Scientist: The target is the bacterial cytotoxic translational repressor of a toxin-antitoxin stability system.

Target sequence: MFPPPITVVETATFKNDADSLLGEEERLELITSLARNPEAGKVMPGTGGVRKLRFARAHEGKSGGYRVIYYFYNEDMPLFALMLYPKNAKCSLTQGERNALKQLARELIDSYNPR

Starting minibinder: MSKLEKIAKEFEKRIKKEKGVEVTFKIKYRKEYGLMVYVLYKPLGIRMSVPAEPGEKEYAQKEAKKHLKKLLEKQ

In silico complex, binder last:
């Protein structure tokens, strides 16, 4: 039995990154992958639940690759795609960046769980 | 063009009338991945996507409308 896909929200930052880095088919493949397997990425320590996923083109998987930074809390919220960058452009996030992601994740939860 | 696009435009008009906020829905169909429902919410610069198999069209549209309404309540 397979759960239905969840909604994926691309933030402005992710949208700009994806417009620059991905073709339309790659973007659809990535969004579908996240929507159907939201826990595939690993939780990054110190971020309040923000995840990092390695994404590679299925038919090209050797030379291209990206890191996808996203937030997924539960099925009652959309998954928020936060950042996208090539695997060779950034080794890790700074503590300041991790703190900013944690704050953003809190704000997203508050937006969706006002009760 | 499509029936789904007409429904999306009607929803755009209702949200503008009820909330005073302009939104744009774009709906794309991809043969490999089924129907994708895209919601662009211009004031926040975000895009909402729900991938859907052919039997999931109503679900995907309902999901997008639900989440858009929640985001508008915070505005």
């Amino acid at each position: 039995m397979f759960p239905p896909p969840i909604t994926v929200v691309e933030t402005a930052t992710f949208k700009n990154d994806a417009d620059s880095l991905l073709g339309e088919e790659e973007r659809l493949e990535l969004i579908t992958s996240l929507a159907r397997n939201p826990e595939a990425g690993k939780v990054m320590p110190g971020t309040g639940g923000v995840r990092k996923l390695r994404f590679a083109r299925a038919h090209e998987g050797k030379s291209g690759g990206y890191r996808v930074i996203y937030y997924f809390y539960n099925e009652d919220m959309p998954l928020f795609a936060l950042m996208l960058y090539p695997k060779n452009a950034k080794c890790s996030l700074t503590q300041g960046e991790r703190n900013a992601l944690k704050q953003l994740a809190r704000e997203l939860i508050d937006s969706y769980n006002p009760r | 063009m499509s029936k789904l696009e007409k429904i999306a435009k009607e929803f755009e008009k209702r949200i503008k009338k009820e909330k005073g906020v302009e939104v744009t829905f774009k709906i794309k169909y991809r043969k490999e991945y089924g129907l994708m429902v895209y919601v662009l919410y211009k004031p926040l610069g975000i895009r909402m996507s729900v991938p859907a198999e052919p039997g999931e069209k109503e679900y995907a549209q309902k999901e997008a409308k639900k989440h858009l309404k929640k985001l508008l309540e915070k505005q």

Colleague: Every structure and binding outcome here is computed, and none is measured.

Scientist: Briefly: Met48Asn+Val50Asn, in the binder's third strand, and binding?

Colleague: The start has no reliable pose, so neither residue has assignable contacts. The pair impairs predicted binding, and the start remains the incumbent. The mutant's placement is uncertain too. Asparagine may suit a strand less well than these nonpolar residues.

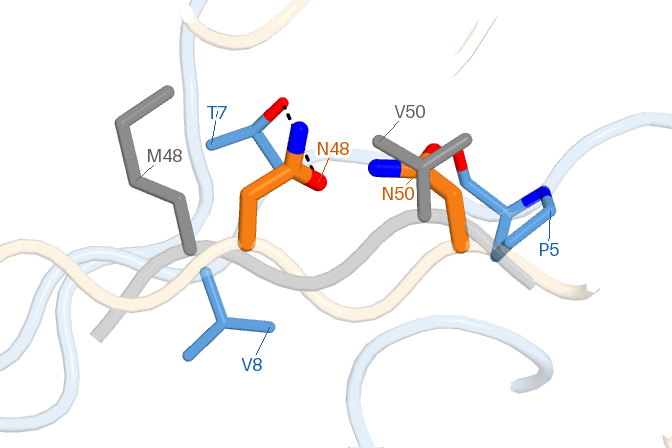
Met48Asn+Val50Asn near target Pro5, Thr7 and Val8, with the old binder laid onto the new pose, old side chains gray, new ones orange and target residues blue. In every panel, a dashed line is a polar contact in that particular model; the text follows the consensus of the predictions, so the two can differ.

Scientist: Is binding preserved, improved or reduced following Glu53Lys, in a binder loop?

Colleague: Glu53's partners are likewise unknown. Predicted binding is roughly preserved, and the start stays. Reversing this charge still leaves the docking unresolved.

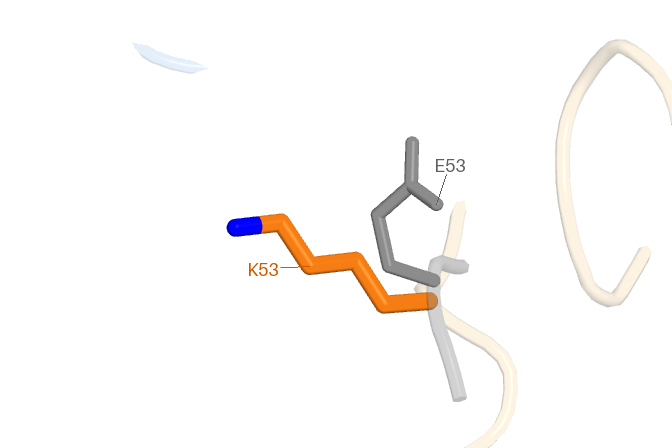
Glu53Lys, with the old binder laid onto the new pose and no target residue near enough to draw.

Scientist: What's the verdict on Ile46Gln+Lys74Thr, in the binder's third strand and second helix?

Colleague: Again, the old contacts can't be assigned. Unfavourable, with weaker predicted binding. The mutant has no dependable pose either, so contacts offer no explanation.

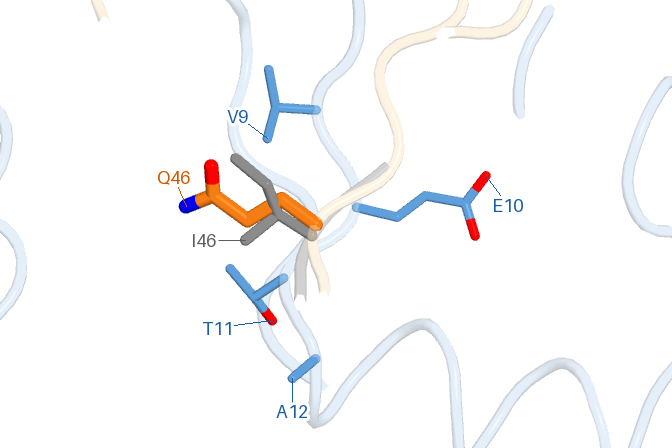
Ile46Gln near target Val9, Glu10, Thr11 and Ala12.

Scientist: I'd welcome your opinion on whether Phe25Val+Lys74Met, in the first strand and second helix of that unplaced binder, pushes affinity up or down.

Colleague: Up, by a large predicted margin, and this mutant becomes the incumbent. A defined pose appears, with binder Met74 against target Leu108 and Ser111, while Val25 makes no lasting contact. Methionine may suit that helical patch better than charged lysine, and valine may alter the binder's own packing, but their shares can't be separated.

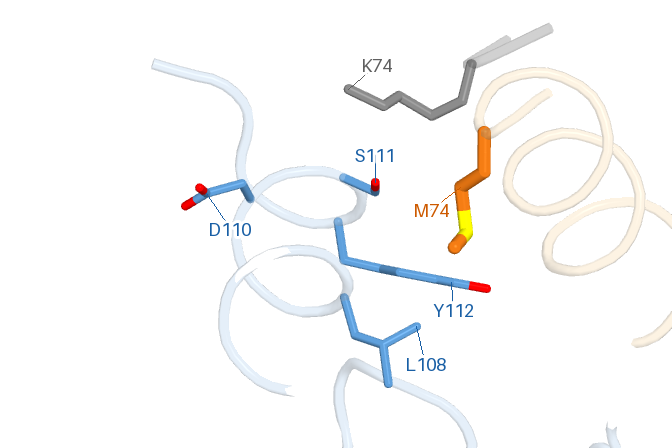
Lys74Met beside target Leu108, Asp110, Ser111 and Tyr112.

Scientist: Does Lys31Glu+His67Asn compromise binding relative to the incumbent?

Colleague: Binder loop residue Lys31 has no steady partner, while His67, in the second helix, rests on target Thr7 and Pro78. Yes, predicted binding suffers badly. Glu31 stays free, and Asn67 keeps both neighbours and hydrogen-bonds to Thr7. The histidine ring may fit better, though the charge reversal could also matter.

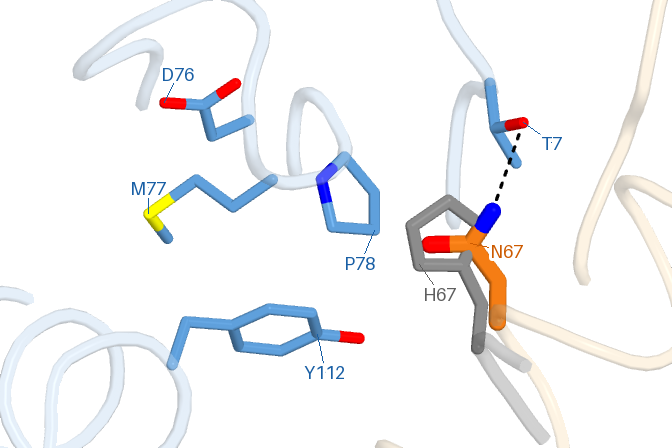
His67Asn among target Thr7, Pro78 and Tyr112.

Scientist: Briefly: Tyr33Lys+Met36Tyr, in the binder's second strand?

Colleague: Tyr33 lies against the target helix at Leu28 and Thr32, which Met36 only grazes. The pair greatly impairs predicted binding, and no reliable pose remains. Lysine might be repelled by nearby target Arg36, or the new tyrosine might crowd the helix.

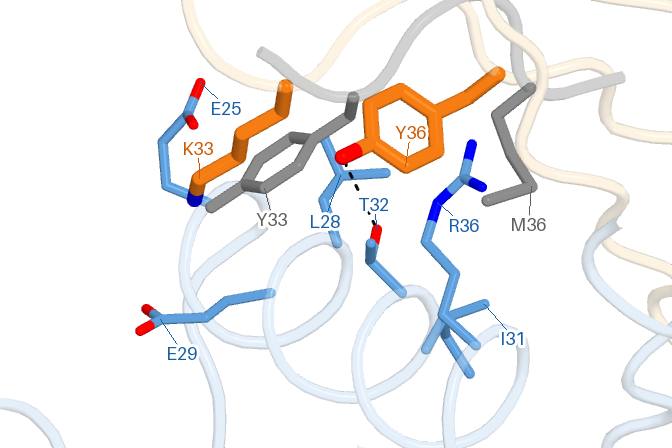
Tyr33Lys+Met36Tyr near target Leu28, Ile31, Thr32 and Arg36.

Scientist: Is binding preserved, improved or reduced following Lys19Leu, in the binder's first helix?

Colleague: Lys19 has no persistent target contact. Predicted binding is greatly improved, making this the incumbent. Leu19 doesn't engage the target either, but binder Tyr33, Val50 and Met74 gain contacts with target Glu29, Thr7 and Tyr112, respectively. Leucine favours helices and packs well, so it may steady the fold that presents those residues.

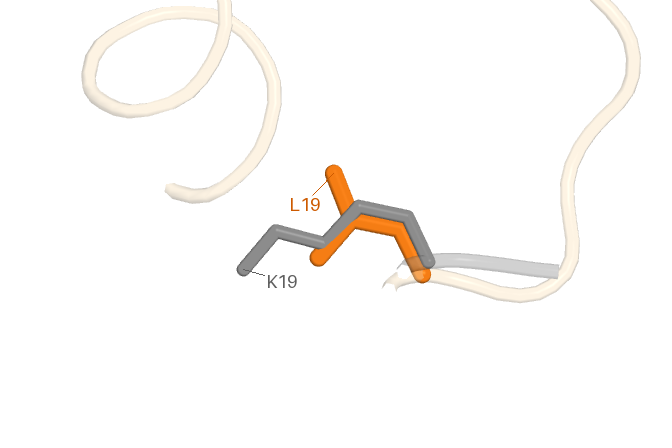
Lys19Leu, with no target residue near enough to draw.

Scientist: What's the verdict on His67Ile+Leu71Tyr, both in the binder's second helix?

Colleague: His67 touches target Thr7, Met77 and Pro78, and Leu71 covers target Val9 and Phe80. Unfavourable, with far weaker predicted binding. Ile67 loses Met77, while Tyr71 keeps both partners. Binder Ile46, Met48 and Met74 also lose target Val9, Thr7 and Tyr112, respectively. The bulkier tyrosine may prop the surfaces apart, or isoleucine may substitute poorly for a flat, polar ring.

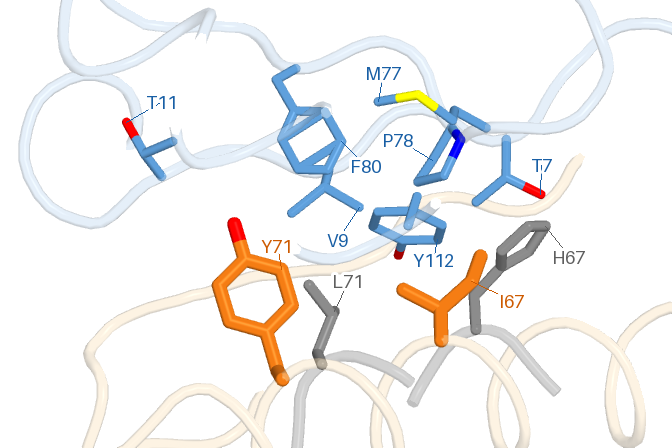
His67Ile+Leu71Tyr near target Thr7, Val9, Met77, Pro78 and Phe80.

Scientist: Does Pro43Glu+Met48Ile push affinity up or down?

Colleague: Binder Pro43 sits in a loop without a steady partner, and Met48 rests on target Thr7 and Val9. Neither direction, the predictions suggest, so the incumbent stays. Glu43 remains free, Ile48 brushes target Thr7, Val8 and Val9, and binder Ile46 loses Val9. Isoleucine's preference for strands may offset the lighter packing.

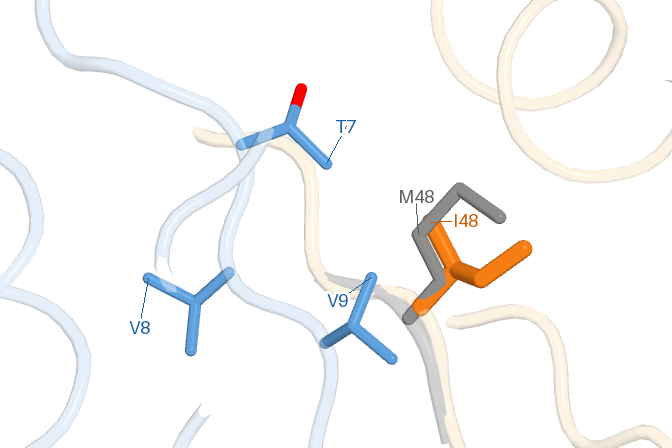
Met48Ile opposite target Thr7, Val8 and Val9.

Scientist: Does His67Lys+Met74Lys compromise binding relative to the incumbent?

Colleague: His67 meets target Thr7, Met77 and Pro78, and Met74 meets target Ser111 and Tyr112. Yes, severely, as modelled. Lys67 keeps those neighbours, adds target Asp76 and hydrogen-bonds to the Glu75 backbone, while its own backbone bonds to Tyr112. Lys74 retains only Ser111. Although binder Met36 and Pro51 gain contacts, Tyr33 loses target Thr32 and Arg36, and Leu40 loses target Lys15. The local gains may come at the expense of overall fit.

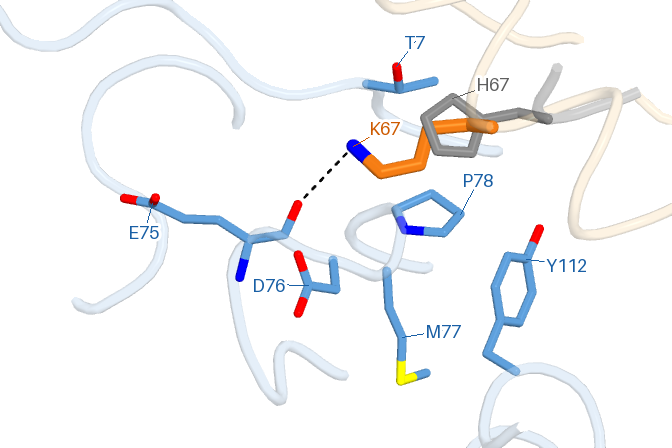
His67Lys near target Thr7, Glu75, Asp76 and Tyr112.

Scientist: Is binding preserved, improved or reduced following Glu32Lys?

Colleague: Glu32, in a binder loop, just skims target Arg36. Predicted binding is about preserved, and the incumbent stands. Lys32 has no steady partner, and binder Met74 loses target Tyr112. Neither lost contact seems essential.

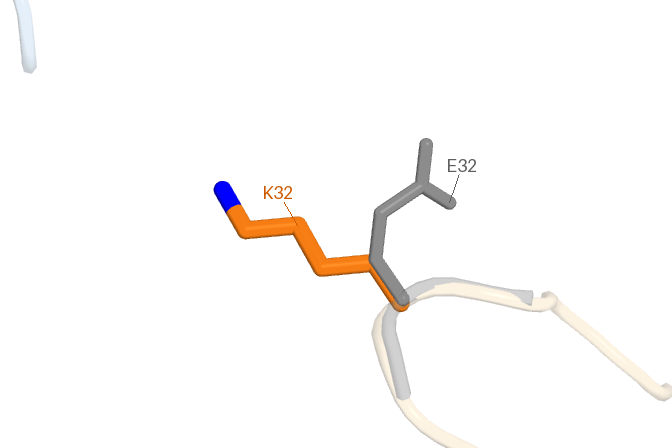
Glu32Lys, with no target residue within drawing distance.

Scientist: What's the verdict on Val50Tyr+His67Trp?

Colleague: Both binder residues touch target Thr7, and His67 also meets Met77 and Pro78. Unfavourable, with much weaker expected binding. Tyr50 adds target Ile6, and Trp67 adds target Asp76 and Tyr112. Among other rearrangements, binder Met48 leaves Thr7 and Tyr33 loses its hydrogen bond to target Arg36. Two larger rings around Thr7 may overcrowd the site, even as they touch more of it.

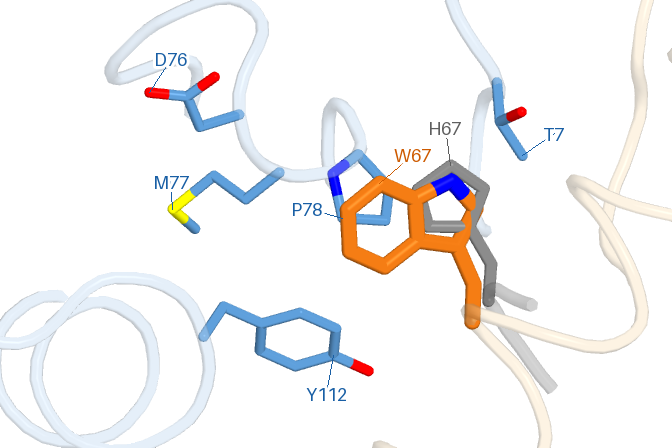
His67Trp among target Thr7, Asp76, Met77, Pro78 and Tyr112.

Scientist: I'd welcome your opinion on whether Ile46Lys+His67Lys moves affinity up or down.

Colleague: Binder Ile46 lies on target Val9 and Thr11, and His67 on target Thr7, Met77 and Pro78. Sharply down, by prediction. The pose shifts, leaving Lys46 just reaching target Glu10 and Lys67 just reaching Thr7. Binder Lys28 switches its salt bridge from target Glu24 to Glu25, and Tyr33 leaves target Leu28 and Glu29. Flexible, charged side chains probably replace this packing poorly.

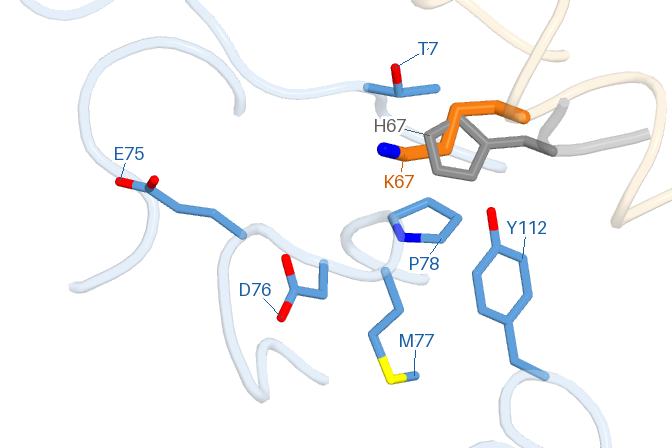
His67Lys with target Thr7, Met77, Pro78 and Tyr112.

Scientist: Does Tyr38Gln+Met48Ile compromise binding relative to the incumbent?

Colleague: Tyr38, in the binder's second strand, grazes target Leu28, and Met48 rests on target Thr7 and Val9. No, it's a predicted improvement, and both replacements are carried forward. Gln38 has no steady contact, and Ile48 lightly meets target Thr7, Val8 and Val9. Binder Met36 now settles against target Leu28 and Ile31, Pro51 trades target Ile6 for Ala35, and Ile46 loses its packing.

Removing the ring may let Met36 approach the target helix. Met48Ile makes little difference alongside Pro43Glu, which hints at a role for Gln38, but neither replacement appears alone.

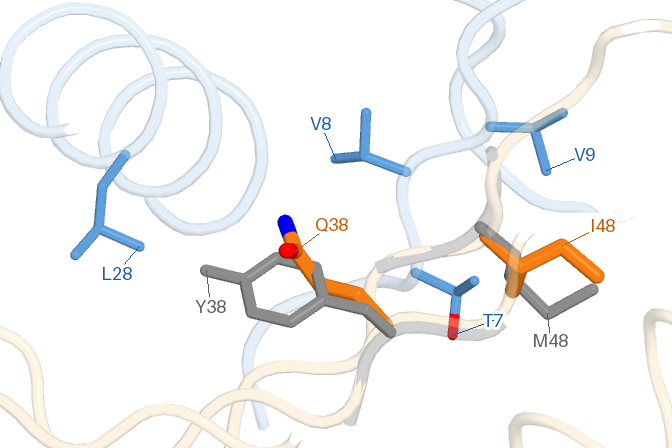
Tyr38Gln+Met48Ile near target Thr7, Val8, Val9 and Leu28.

Scientist: Briefly: Leu40Ile+Arg47Lys, in the binder's second and third strands?

Colleague: Leu40 leans on target Lys15. Arg47 has a backbone hydrogen bond and a salt bridge with target Glu10, close to the like charge of target Arg27. No appreciable predicted effect, so the incumbent stays. Ile40 only brushes Lys15, and Lys47 loses the salt bridge but keeps the backbone bond and packing. Strand pairing may matter more here than charge pairing.

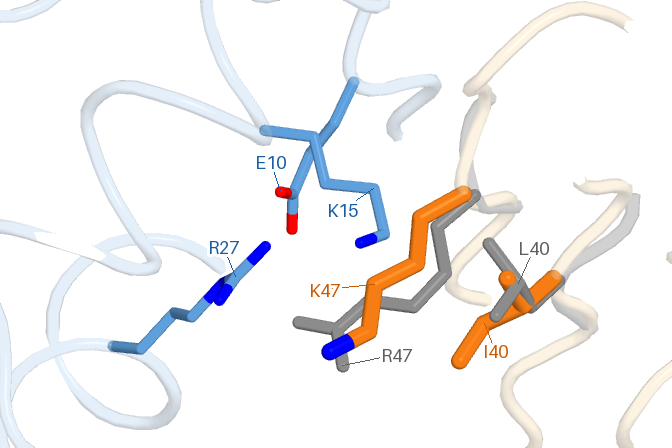
Leu40Ile+Arg47Lys near target Glu10, Lys15 and Arg27.

Scientist: Is binding preserved, improved or reduced following Ile48Tyr+His67Leu?

Colleague: Binder Ile48 skims target Thr7, Val8 and Val9. His67 rests on target Thr7 and Pro78 and now hydrogen-bonds to Tyr112. Predicted binding is greatly reduced. Tyr48 presses on Val9, Leu67 keeps the packing without the hydrogen bond, and binder Leu71 loses target Val9 and Phe80. Tyrosine may displace Leu71, and the loss of histidine may add to the cost.

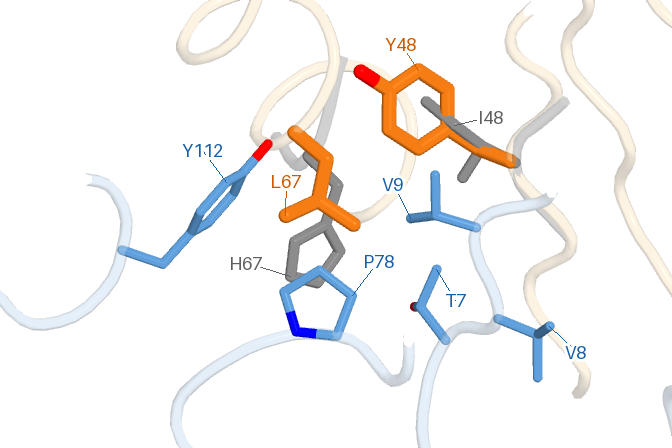
Ile48Tyr+His67Leu near target Thr7, Val9, Pro78 and Tyr112.

Scientist: What's the verdict on Tyr33Glu+Leu40Glu?

Colleague: Binder Tyr33 covers target Leu28, Glu29 and Thr32, with a backbone hydrogen bond to Arg36, and Leu40 touches target Lys15. Neutral. Predicted binding is about unchanged, and the incumbent stays. Glu33 keeps the backbone bond and forms a salt bridge with Arg36, while Glu40 forms one with Lys15. Complementary charges may compensate for the lost aromatic packing.

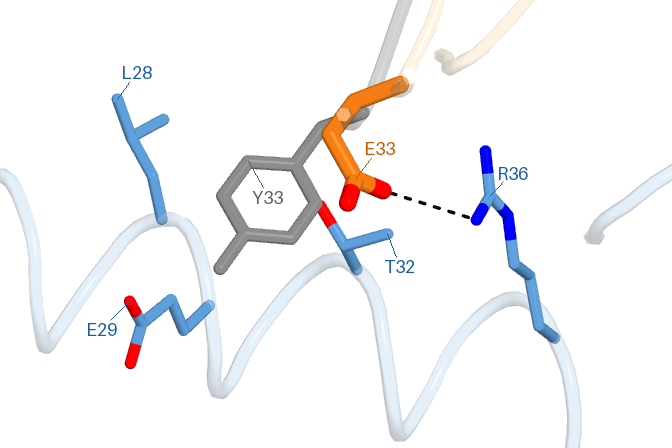
Tyr33Glu near target Leu28, Glu29, Thr32 and Arg36.

Scientist: Which design ranks best overall?

Colleague: The one carrying Lys19Leu+Phe25Val+Tyr38Gln+Met48Ile+Lys74Met, with a confidently modelled interface and far better predicted binding than the start.

Its sequence: MSKLEKIAKEFEKRIKKELGVEVTVKIKYRKEYGLMVQVLYKPLGIRISVPAEPGEKEYAQKEAKKHLKKLLEMQ

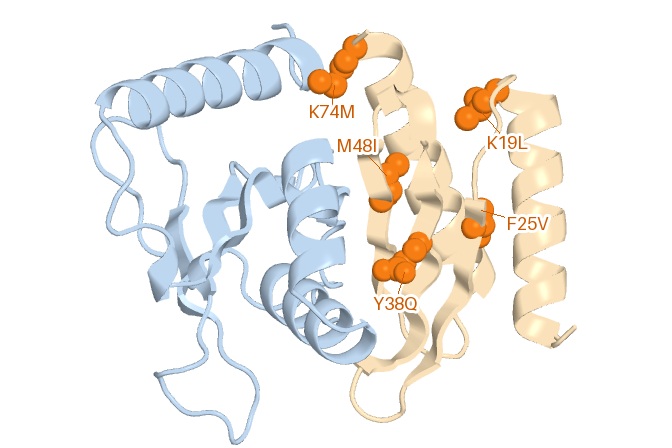
The whole final complex, with the target pale blue, the binder pale orange and side chains that differ from the start as orange spheres.

Scientist: What does this target want from a binder?

Colleague: The predictions favour a paired strand, with the backbones of binder Gly45, Arg47 and Ser49 bonding to target Ala12, Glu10 and Val8, and moderately sized nonpolar side chains at binder positions 48 and 50.

On one flank, binder Tyr33 and Met36 cover the target helix around Leu28, while Lys28 and Arg30 supply positive charge for its Glu24 and Glu25 patch. Glutamates at binder positions 33 and 40 are tolerated together, facing basic residues.

On the other flank, the predictions favour binder Leu71 against target Val9 and Phe80, Met74 against target Ser111 and Tyr112, and His67 against target Thr7 and Pro78. Every mutant lacking that histidine fares far worse, although each carries a second replacement. Away from the interface, leucine at binder position 19 helps, perhaps through the fold.

The combinations to avoid, by these predictions, put large aromatics at binder positions 36, 48, 50 or 71, asparagines at 48 and 50, or lysine at 33, 46 or 74. Those warnings all rest on paired replacements, so the blame on any single position is uncertain.